User: How does a nanobody grip a site where greasy helical side chains lie among charged residues and a loop with exposed backbone? The target is HisH, a subunit of imidazole glycerol phosphate synthase.

Target sequence: MKVLLIDYGTSNINSIYNSLKKMKKIQIFINNFKIKKYDKIIFPGQGHIKSSMDFILNKENIFEYIKNTHILGICIGYHIFFNKSEEDIFSNCLGIFKENISLLTNNCCFNTYSPNIGWNNVEVIKNHKILSKIPGFFLQYFMHSYSSIFKKQNYVYAISKFNNKIFNSIIIEENKFLFQFHPEKGGYYGYQIIENFLKL

Starting nanobody: QVQLQESGGGLVQAGGSLRLSCVASGRTISGWITVWFRQAPGKERKFVAAINGDYLSYAESVKGRFTISRDNAKNTVHLQMNSLKPEDTAVYYCHSVDPSSLDFYWGKGTQVTVSS

Backbone model:
């Protein structure tokens, strides 16, 4: 199995790389865009929305991979598939999902909230085989200030709460599997999600 | 079916200017992501500039010299190239992507040659 791991240059990919190395029969390729076909592509978390978008837009075959390959998107790697992010004053993203990525706040002053950092609940609202052996309510590790706010949509598979806002913690549509939390830092259930993704 | 056609290439002296156009036919590309790439002989294609809504992105080697823009009325994306250098010599390709379907298209390219 050939897995493409994206490294935006400003992210720390060590955790996801180490999780993948524990899996058998996997070849991991970091930023190798010369191979025609991958079985899986991983857009990791951490980094800045503008630098992540700059990286994506400068690869001539990235859209062919995005269209034709199973995608695991983590944190910033989830945000890039949306329309715009409020991070950096409405940075344009890929626009595949038409909703925007919004700051998680109660309409208060920007300086009165803390980022969602640490273990928080994930509530599964729709089943998928990527969630096999995952309970309907479980803890995962989050590290973000922005997300997509919950609206009733067919592609929302799990939700979480922060600062009295409900946000989409798992989004699944077609070949795209997007997680606001960091499964590579999420212990047993985080590892199980990564393993389930690789077996799709 | 969408077709992209580049134009505006040619031979120019160092320090000169050219304006490339990428005209789309078949569908409107106003909401699409459009990227210019270039390929020098024997080299890989390299990123030049991108336009995605209001967001503009440039390769470091062209910042301050090149400007990407869009004319939605003519279904066209432009690349204004100023202060041209011999190292800008390449075939320039237009690449455009519909985010809603992930259909993507390449133009056939236009030659830019900068003489010293």
């Amino acid at each position: 199995m050939k897995v493409l791991l994206i490294d935006y240059g400003t992210s720390n990919i060590n955790s996801i790389y180490n999780s993948l190395k524990k899996m058998k029969k996997i070849q991991i390729f970091i930023n190798n865009f010369k191979i025609k076909k991958y079985d899986k592509i991983i857009f990791p978390g951490q980094g800045h929305i503008k630098s992540s978008m700059d990286f994506i837009l400068n690869k001539e075959n990235i859209f062919e991979y995005i269209k034709n390959t199973h995608i695991l998107g983590i944190c910033i790697g989830y945000h890039i598939f949306f329309n715009k992010s409020e991070e950096d004053i409405f940075s344009n993203c890929l626009g595949i999902f038409k909703e925007n990525i919004s700051l998680l706040t109660n309409n208060c002053c920007f300086n009165t909230y803390s980022p969602n950092i640490g273990w928080n609940n994930v509530e599964v609202i729709k089943n998928h085989k990527i969630l096999s052996k995952i309970p309907g309510f479980f803890l995962q590790y989050f590290m973000h200030s922005y997300s997509s706010i919950f609206k009733k949509q067919n592609y929302v598979y799990a939700i979480s709460k922060f600062n009295n806002k409900i946000f989409n913690s798992i989004i699944i549509e077609e070949n795209k599997f997007l997680f606001q939390f960091h499964p590579e830092k999420g212990g047993y259930y985080g590892y199980q999600i990564i393993e389930n993704f690789l077996k799709l | 079916q969408v077709q992209l056609q580049e134009s505006g290439g040619g031979l120019v002296q160092a320090g000169g200017s050219l304006r490339l156009s990428c005209v789309a036919s078949g569908r409107t590309i106003s909401g699409w992501i459009t990227v210019w790439f270039r390929q020098a002989p024997g080299k890989e294609r390299k990123f030049v500039a991108a336009i995605n809504g209001d967001y503009l992105s440039y390769a470091e080697s062209v910042k301050g010299r090149f400007t990407i823009s869009r004319d939605n009325a003519k279904n066209t994306v432009h690349l204004q190239m100023n202060s041209l250098k011999p190292e800008d010599t390449a075939v320039y390709y237009c690449h455009s992507v519909d985010p809603s379907s992930l259909d993507f298209y390449w133009g056939k390219g236009t030659q830019v040659t900068v003489s010293s």

Reply: It has to cover the nonpolar surface while leaving nearby polar groups with partners or access to water. Here that means the target's Leu57 and Phe63, flanked by Asp54, Glu60, Glu64, Lys67 and the loop around Asn92. All structures and outcomes discussed here are computed, and none is measured. Numbering is sequential along each chain, not by an antibody scheme, and each trial is compared with the parent, the best design so far.

User: The first trial is Val35Ile, in the binder's CDR1. What happens?

Reply: It is expected to help greatly, and becomes the parent. Valine only grazes the target's Leu57, whereas isoleucine, one carbon larger, rests against it. The binder's Ile33 also reaches Leu57, though its Ala50 loses that contact. Fuller burial of the leucine probably explains the gain.

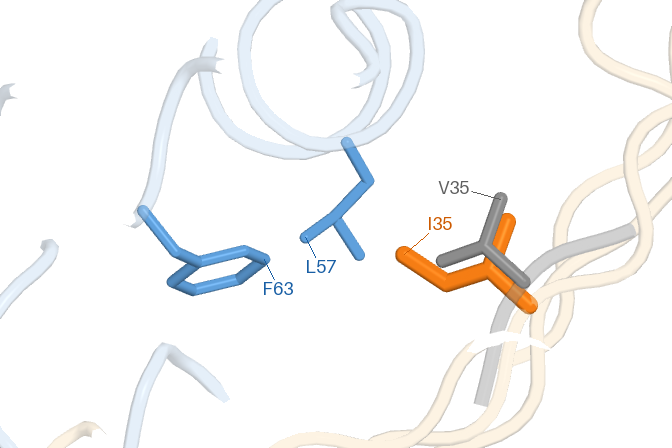
Val35Ile beside the target's Leu57 and Phe63, with the old side chain gray, the new one orange and target residues blue. Here and below, any dashes link polar atoms that lie close in one sampled model; the text goes by what most predictions agree on, which may be fewer bonds.

User: What about Phe104Tyr in CDR3?

Reply: This is predicted to be beneficial and is carried forward. Both rings lie against the target's Phe63 and Glu64, and the binder's Phe37 picks up the target's Lys59. The hydroxyl may suit this polar edge, but no new hydrogen bond explains the result.

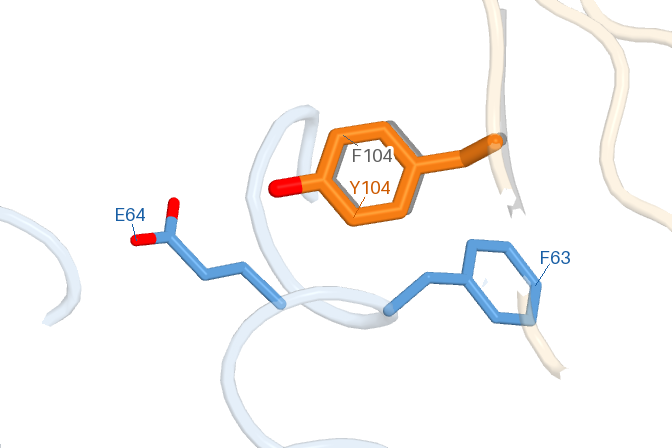
Phe104Tyr with the target's Phe63 and Glu64.

User: And Ala50Tyr in CDR2 together with Ser101Leu in CDR3?

Reply: The pair is computed to be unfavorable, so the parent stays. Alanine hardly reaches the target's Leu57, while tyrosine covers it and hydrogen-bonds to the target's Asp54. Residue 101 only skims the target's Lys67 either way. However, the binder's Ile33 loses the target's Phe63, and its Phe47 loses Leu57. The large ring may displace its neighbors, though neither replacement can be blamed alone.

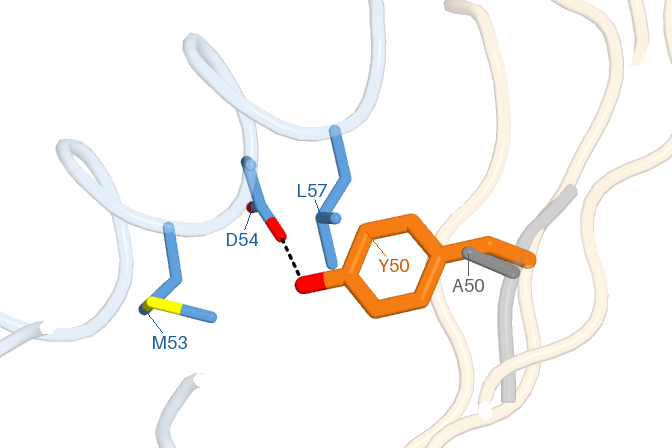
Ala50Tyr with the target's Met53, Asp54 and Leu57.

User: How does Asp103Glu in CDR3 fare?

Reply: It is predicted to be neutral and is not kept. Aspartate forms a salt bridge with the target's Lys67, which the longer glutamate merely brushes. That suggests the bridge contributes little, as is common where water competes for charges.

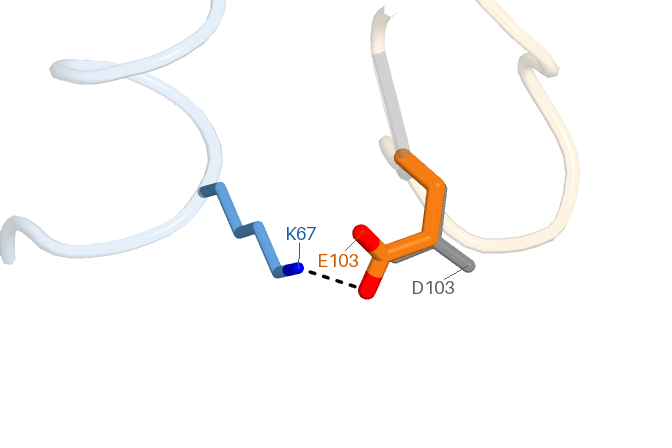
Asp103Glu with the target's Lys67.

User: What does Ile35Val do in the present parent?

Reply: The reversal is expected to hurt, so isoleucine stays. Valine pulls back from the target's Leu57, and renewed contact from the binder's Ala50 apparently cannot compensate.

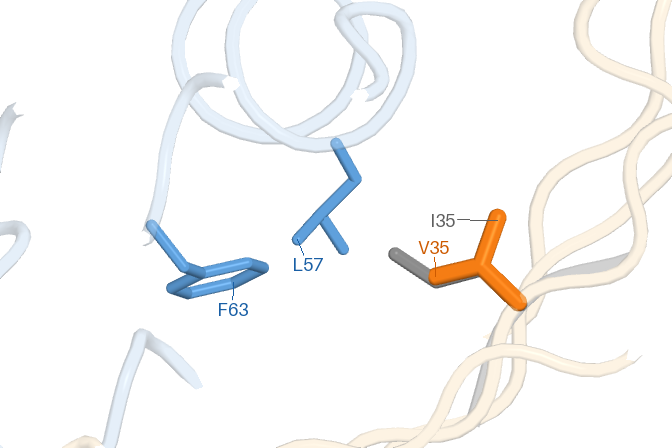
Ile35Val with the target's Leu57 and Phe63.

User: What comes of Gly53Ser in CDR2?

Reply: It is computed to be strongly unfavorable and is dropped. Both residues make only glancing contact with the target's Asn92, but their neighbors shift. The binder's Asp54 loses a salt bridge to the target's Lys84 and a backbone hydrogen bond to Asn92, although the binder's Asn52 gains one there. The binder's Leu56 also loses its backbone bond to the target's Lys50. Glycine may permit a loop shape that other residues strain to adopt.

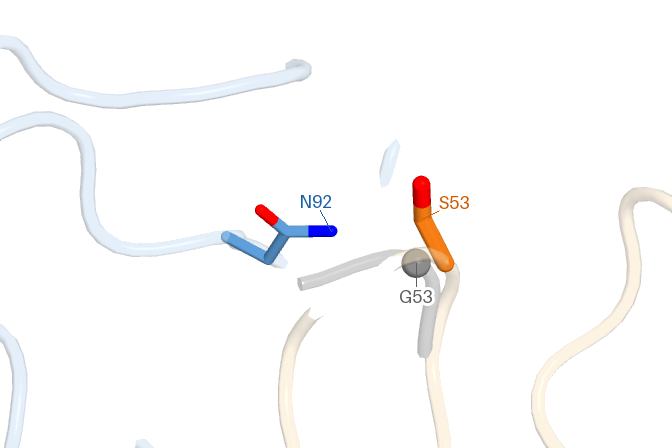
Gly53Ser with the target's Asn92.

User: And Ile35Thr?

Reply: The replacement is predicted to be deleterious and is set aside. Threonine is branched like isoleucine but shorter and polar, and it scarcely meets the target's Leu57. The salt bridge from the binder's Asp54 to the target's Lys84 also goes. Since valine falls short too, nonpolar reach seems to matter here.

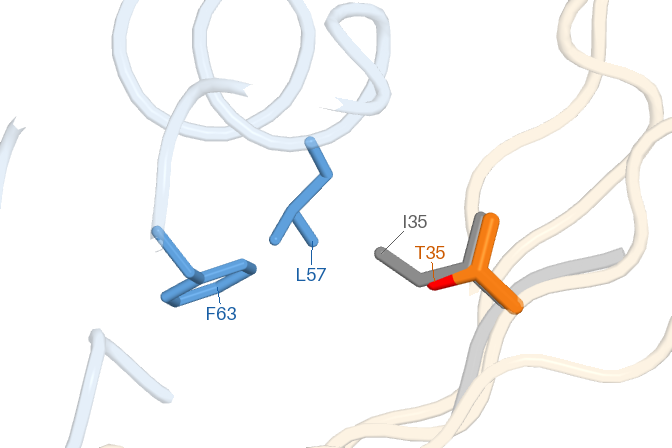
Ile35Thr with the target's Leu57 and Phe63.

User: What about Asn52Asp in CDR2?

Reply: It is expected to hurt badly, and the parent is unchanged. Asparagine lies against the target's Asn92 and hydrogen-bonds to the backbone of Cys93. With aspartate, no reliable binding arrangement emerges, so its contacts cannot be read. One possibility is that a negative charge is costly to bury beside this loop.

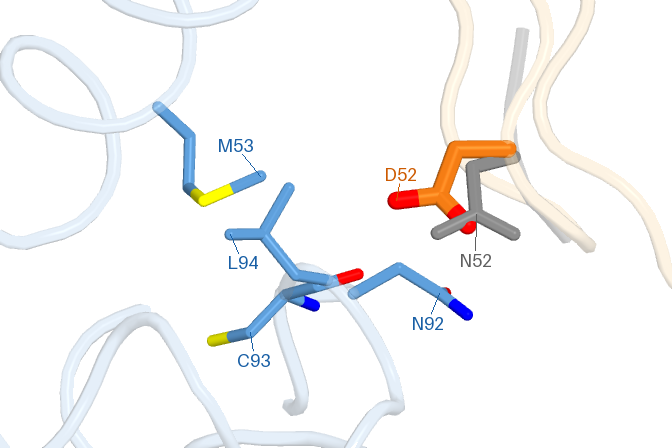
Asn52Asp with the target's Met53, Asn92, Cys93 and Leu94.

User: How about Leu56Ile, also in CDR2?

Reply: That is computed to be neutral, and leucine stays. Its backbone hydrogen bond to the target's Lys50 fades to a faint contact with isoleucine, at no evident cost.

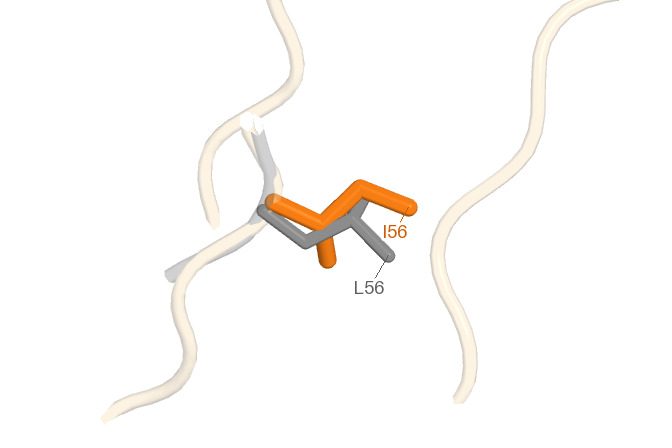
Leu56Ile, with no target residue near enough to be drawn.

User: What happens with Ser101Gly in CDR3?

Reply: It is predicted to be severely deleterious and is discarded. Serine only grazes the target's Lys67, yet the glycine variant cannot be placed on the target with confidence. The contacts do not explain this, though glycine might make CDR3 too flexible.

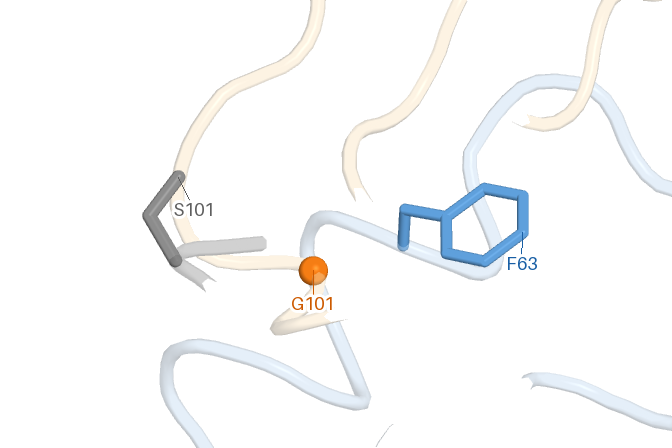
Ser101Gly, with the variant laid onto the parent's pose and the target's Phe63 drawn.

User: And Val97Leu, in the same loop?

Reply: It is computed to be unfavorable, so valine remains. Both side chains meet the target's Phe63, and the binder's Ile35 and His95 now do too. But the binder's Phe47 leaves the target's Leu57, and the binder's Asp54 loses its links to the target's Lys84 and Asn92. Extra bulk may shift the binder at the expense of more distant contacts.

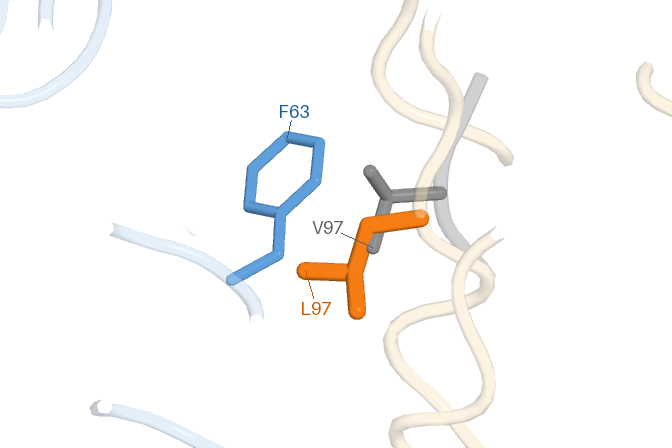
Val97Leu with the target's Phe63.

User: What does Val97Ser do?

Reply: This one is expected to hurt a great deal and is not kept. Serine still touches the target's Phe63, but offers the ring less nonpolar surface. The binder's Asp54 and Leu56 lose backbone bonds to the target's Asn92 and Lys50, respectively, and new hydrogen bonds elsewhere do not make up for the change. Taken with leucine, this suggests the position needs both the right size and a greasy surface.

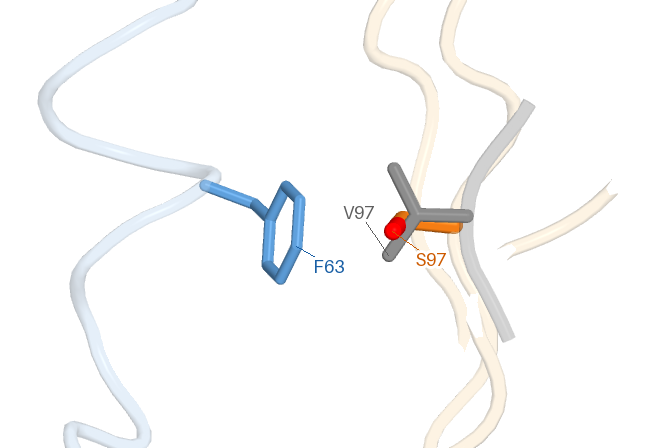
Val97Ser with the target's Phe63.

User: How do Asn52Val and Tyr104Ile fare together?

Reply: The pair is predicted to be beneficial and becomes the parent. Residue 52 gives up the target's Asn92 and Cys93 to lie against Leu57, while Ile104 keeps tyrosine's contacts with the target's Phe63 and Glu64. The binder's Ala50 replaces Ile33 on Leu57, its Tyr55 hydrogen-bonds to the backbone of the target's Lys50 as Leu56 lets go, and its Pro99 reaches the target's Ile96. Better cover of Leu57 is a plausible reason, but the credit cannot be divided between the replacements.

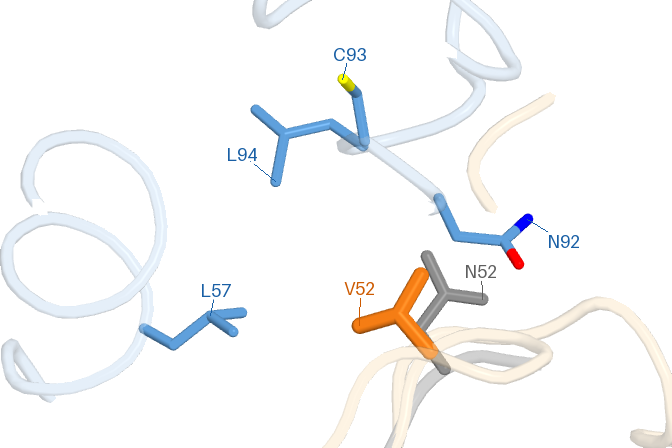
Asn52Val with the target's Leu57, Asn92, Cys93 and Leu94.

User: What about Ile104Met?

Reply: It is predicted to be neutral, so isoleucine stays. Methionine covers the same Phe63 and Glu64 on the target. The binder's Ile35 slips off the target's Leu57, and its Leu102 loses a backbone bond to Lys67, without a clear penalty. Position 104 seems to accept varied large side chains.

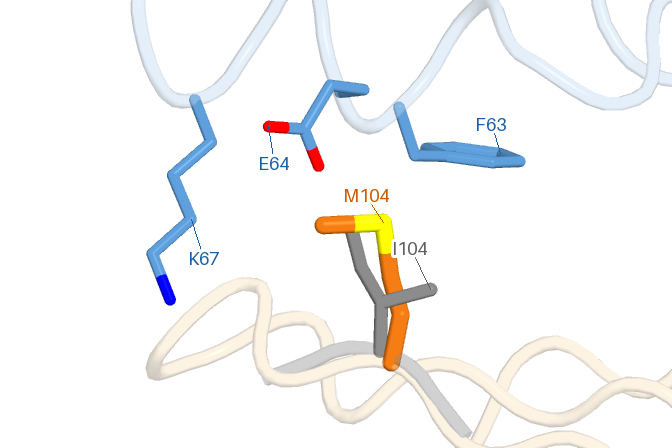
Ile104Met with the target's Phe63, Glu64 and Lys67.

User: And Gly53Tyr with Ser57Met, both in CDR2?

Reply: Together they are computed to be unfavorable and are dropped. Like glycine, Tyr53 only skims the target's Asn92, and it also brushes Asn83. Met57 trades serine's hydrogen bond to the target's Asp54 for packing against that residue and Asn58, while the binder's Tyr55 loses Asn92. Either the lost bond or the lost glycine could be responsible.

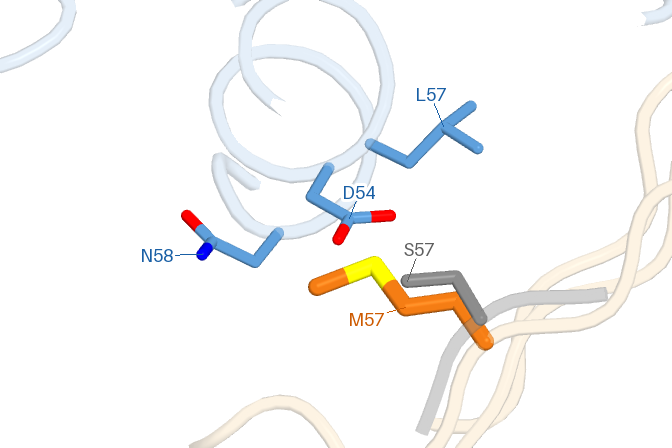
Ser57Met with the target's Asp54, Leu57 and Asn58.

User: What comes of Thr28Ser in CDR1 with Val52Thr?

Reply: The combination is expected to make no real difference, and the parent stands. Residue 28 has no lasting target contact in either form. Thr52 leaves the target's Leu57 and lightly touches Met53, Asn92 and Cys93, which suggests valine's packing is not essential.

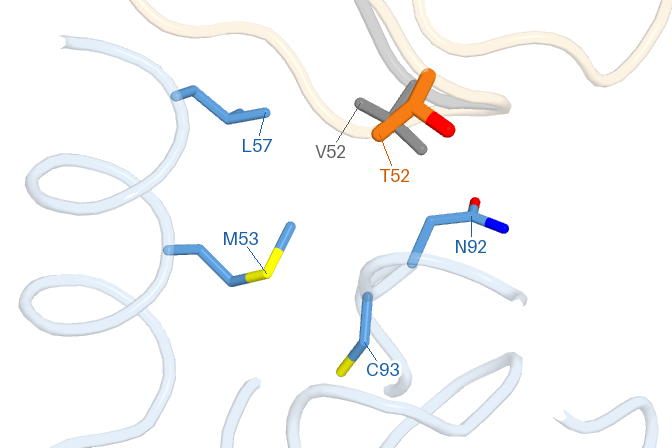
Val52Thr with the target's Met53, Leu57, Asn92 and Cys93.

User: Which design is best overall, and what does this target want?

Reply: The best carries Val35Ile, Asn52Val and Phe104Ile. It is predicted to be far better than the start, with a confidently modelled interface.

Final nanobody: QVQLQESGGGLVQAGGSLRLSCVASGRTISGWITIWFRQAPGKERKFVAAIVGDYLSYAESVKGRFTISRDNAKNTVHLQMNSLKPEDTAVYYCHSVDPSSLDIYWGKGTQVTVSS

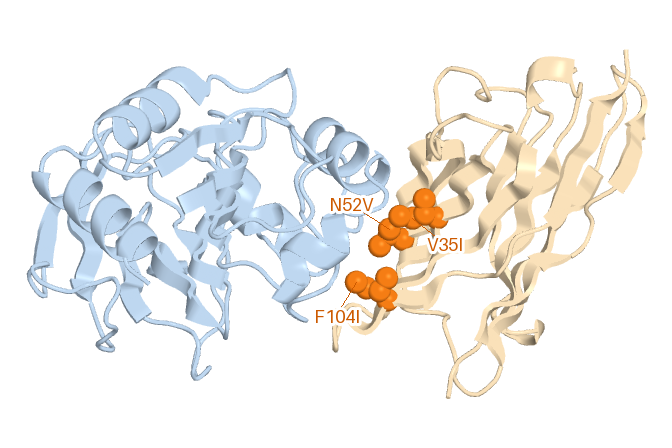
The final complex, with the target pale blue, the binder pale orange and side chains that differ from the start as orange spheres.

The predictions favor closely fitted nonpolar cover of the target's Leu57 and Phe63. Around Leu57, the binder uses Ile35, the clearest single gain, with Phe47, Ala50 and a small uncharged residue at 52. Against Phe63, it uses Ile33, a compact Val97 and a large, mostly nonpolar residue at 104.

At the edges, the binder's Tyr55 and Ser57 hydrogen-bond to the target's Asp54, its Phe37, Arg45 and Trp106 meet the target's Glu60, and its Pro99 and Leu102 cover the target's Ile96. The salt bridge to the target's Lys67 appears dispensable.

The predictions favor keeping the binder's Gly53 and Ser101, although both make little contact. They weigh against shorter side chains at 35, aspartate at 52, leucine or serine at 97 and, less certainly, a bulky ring at 50.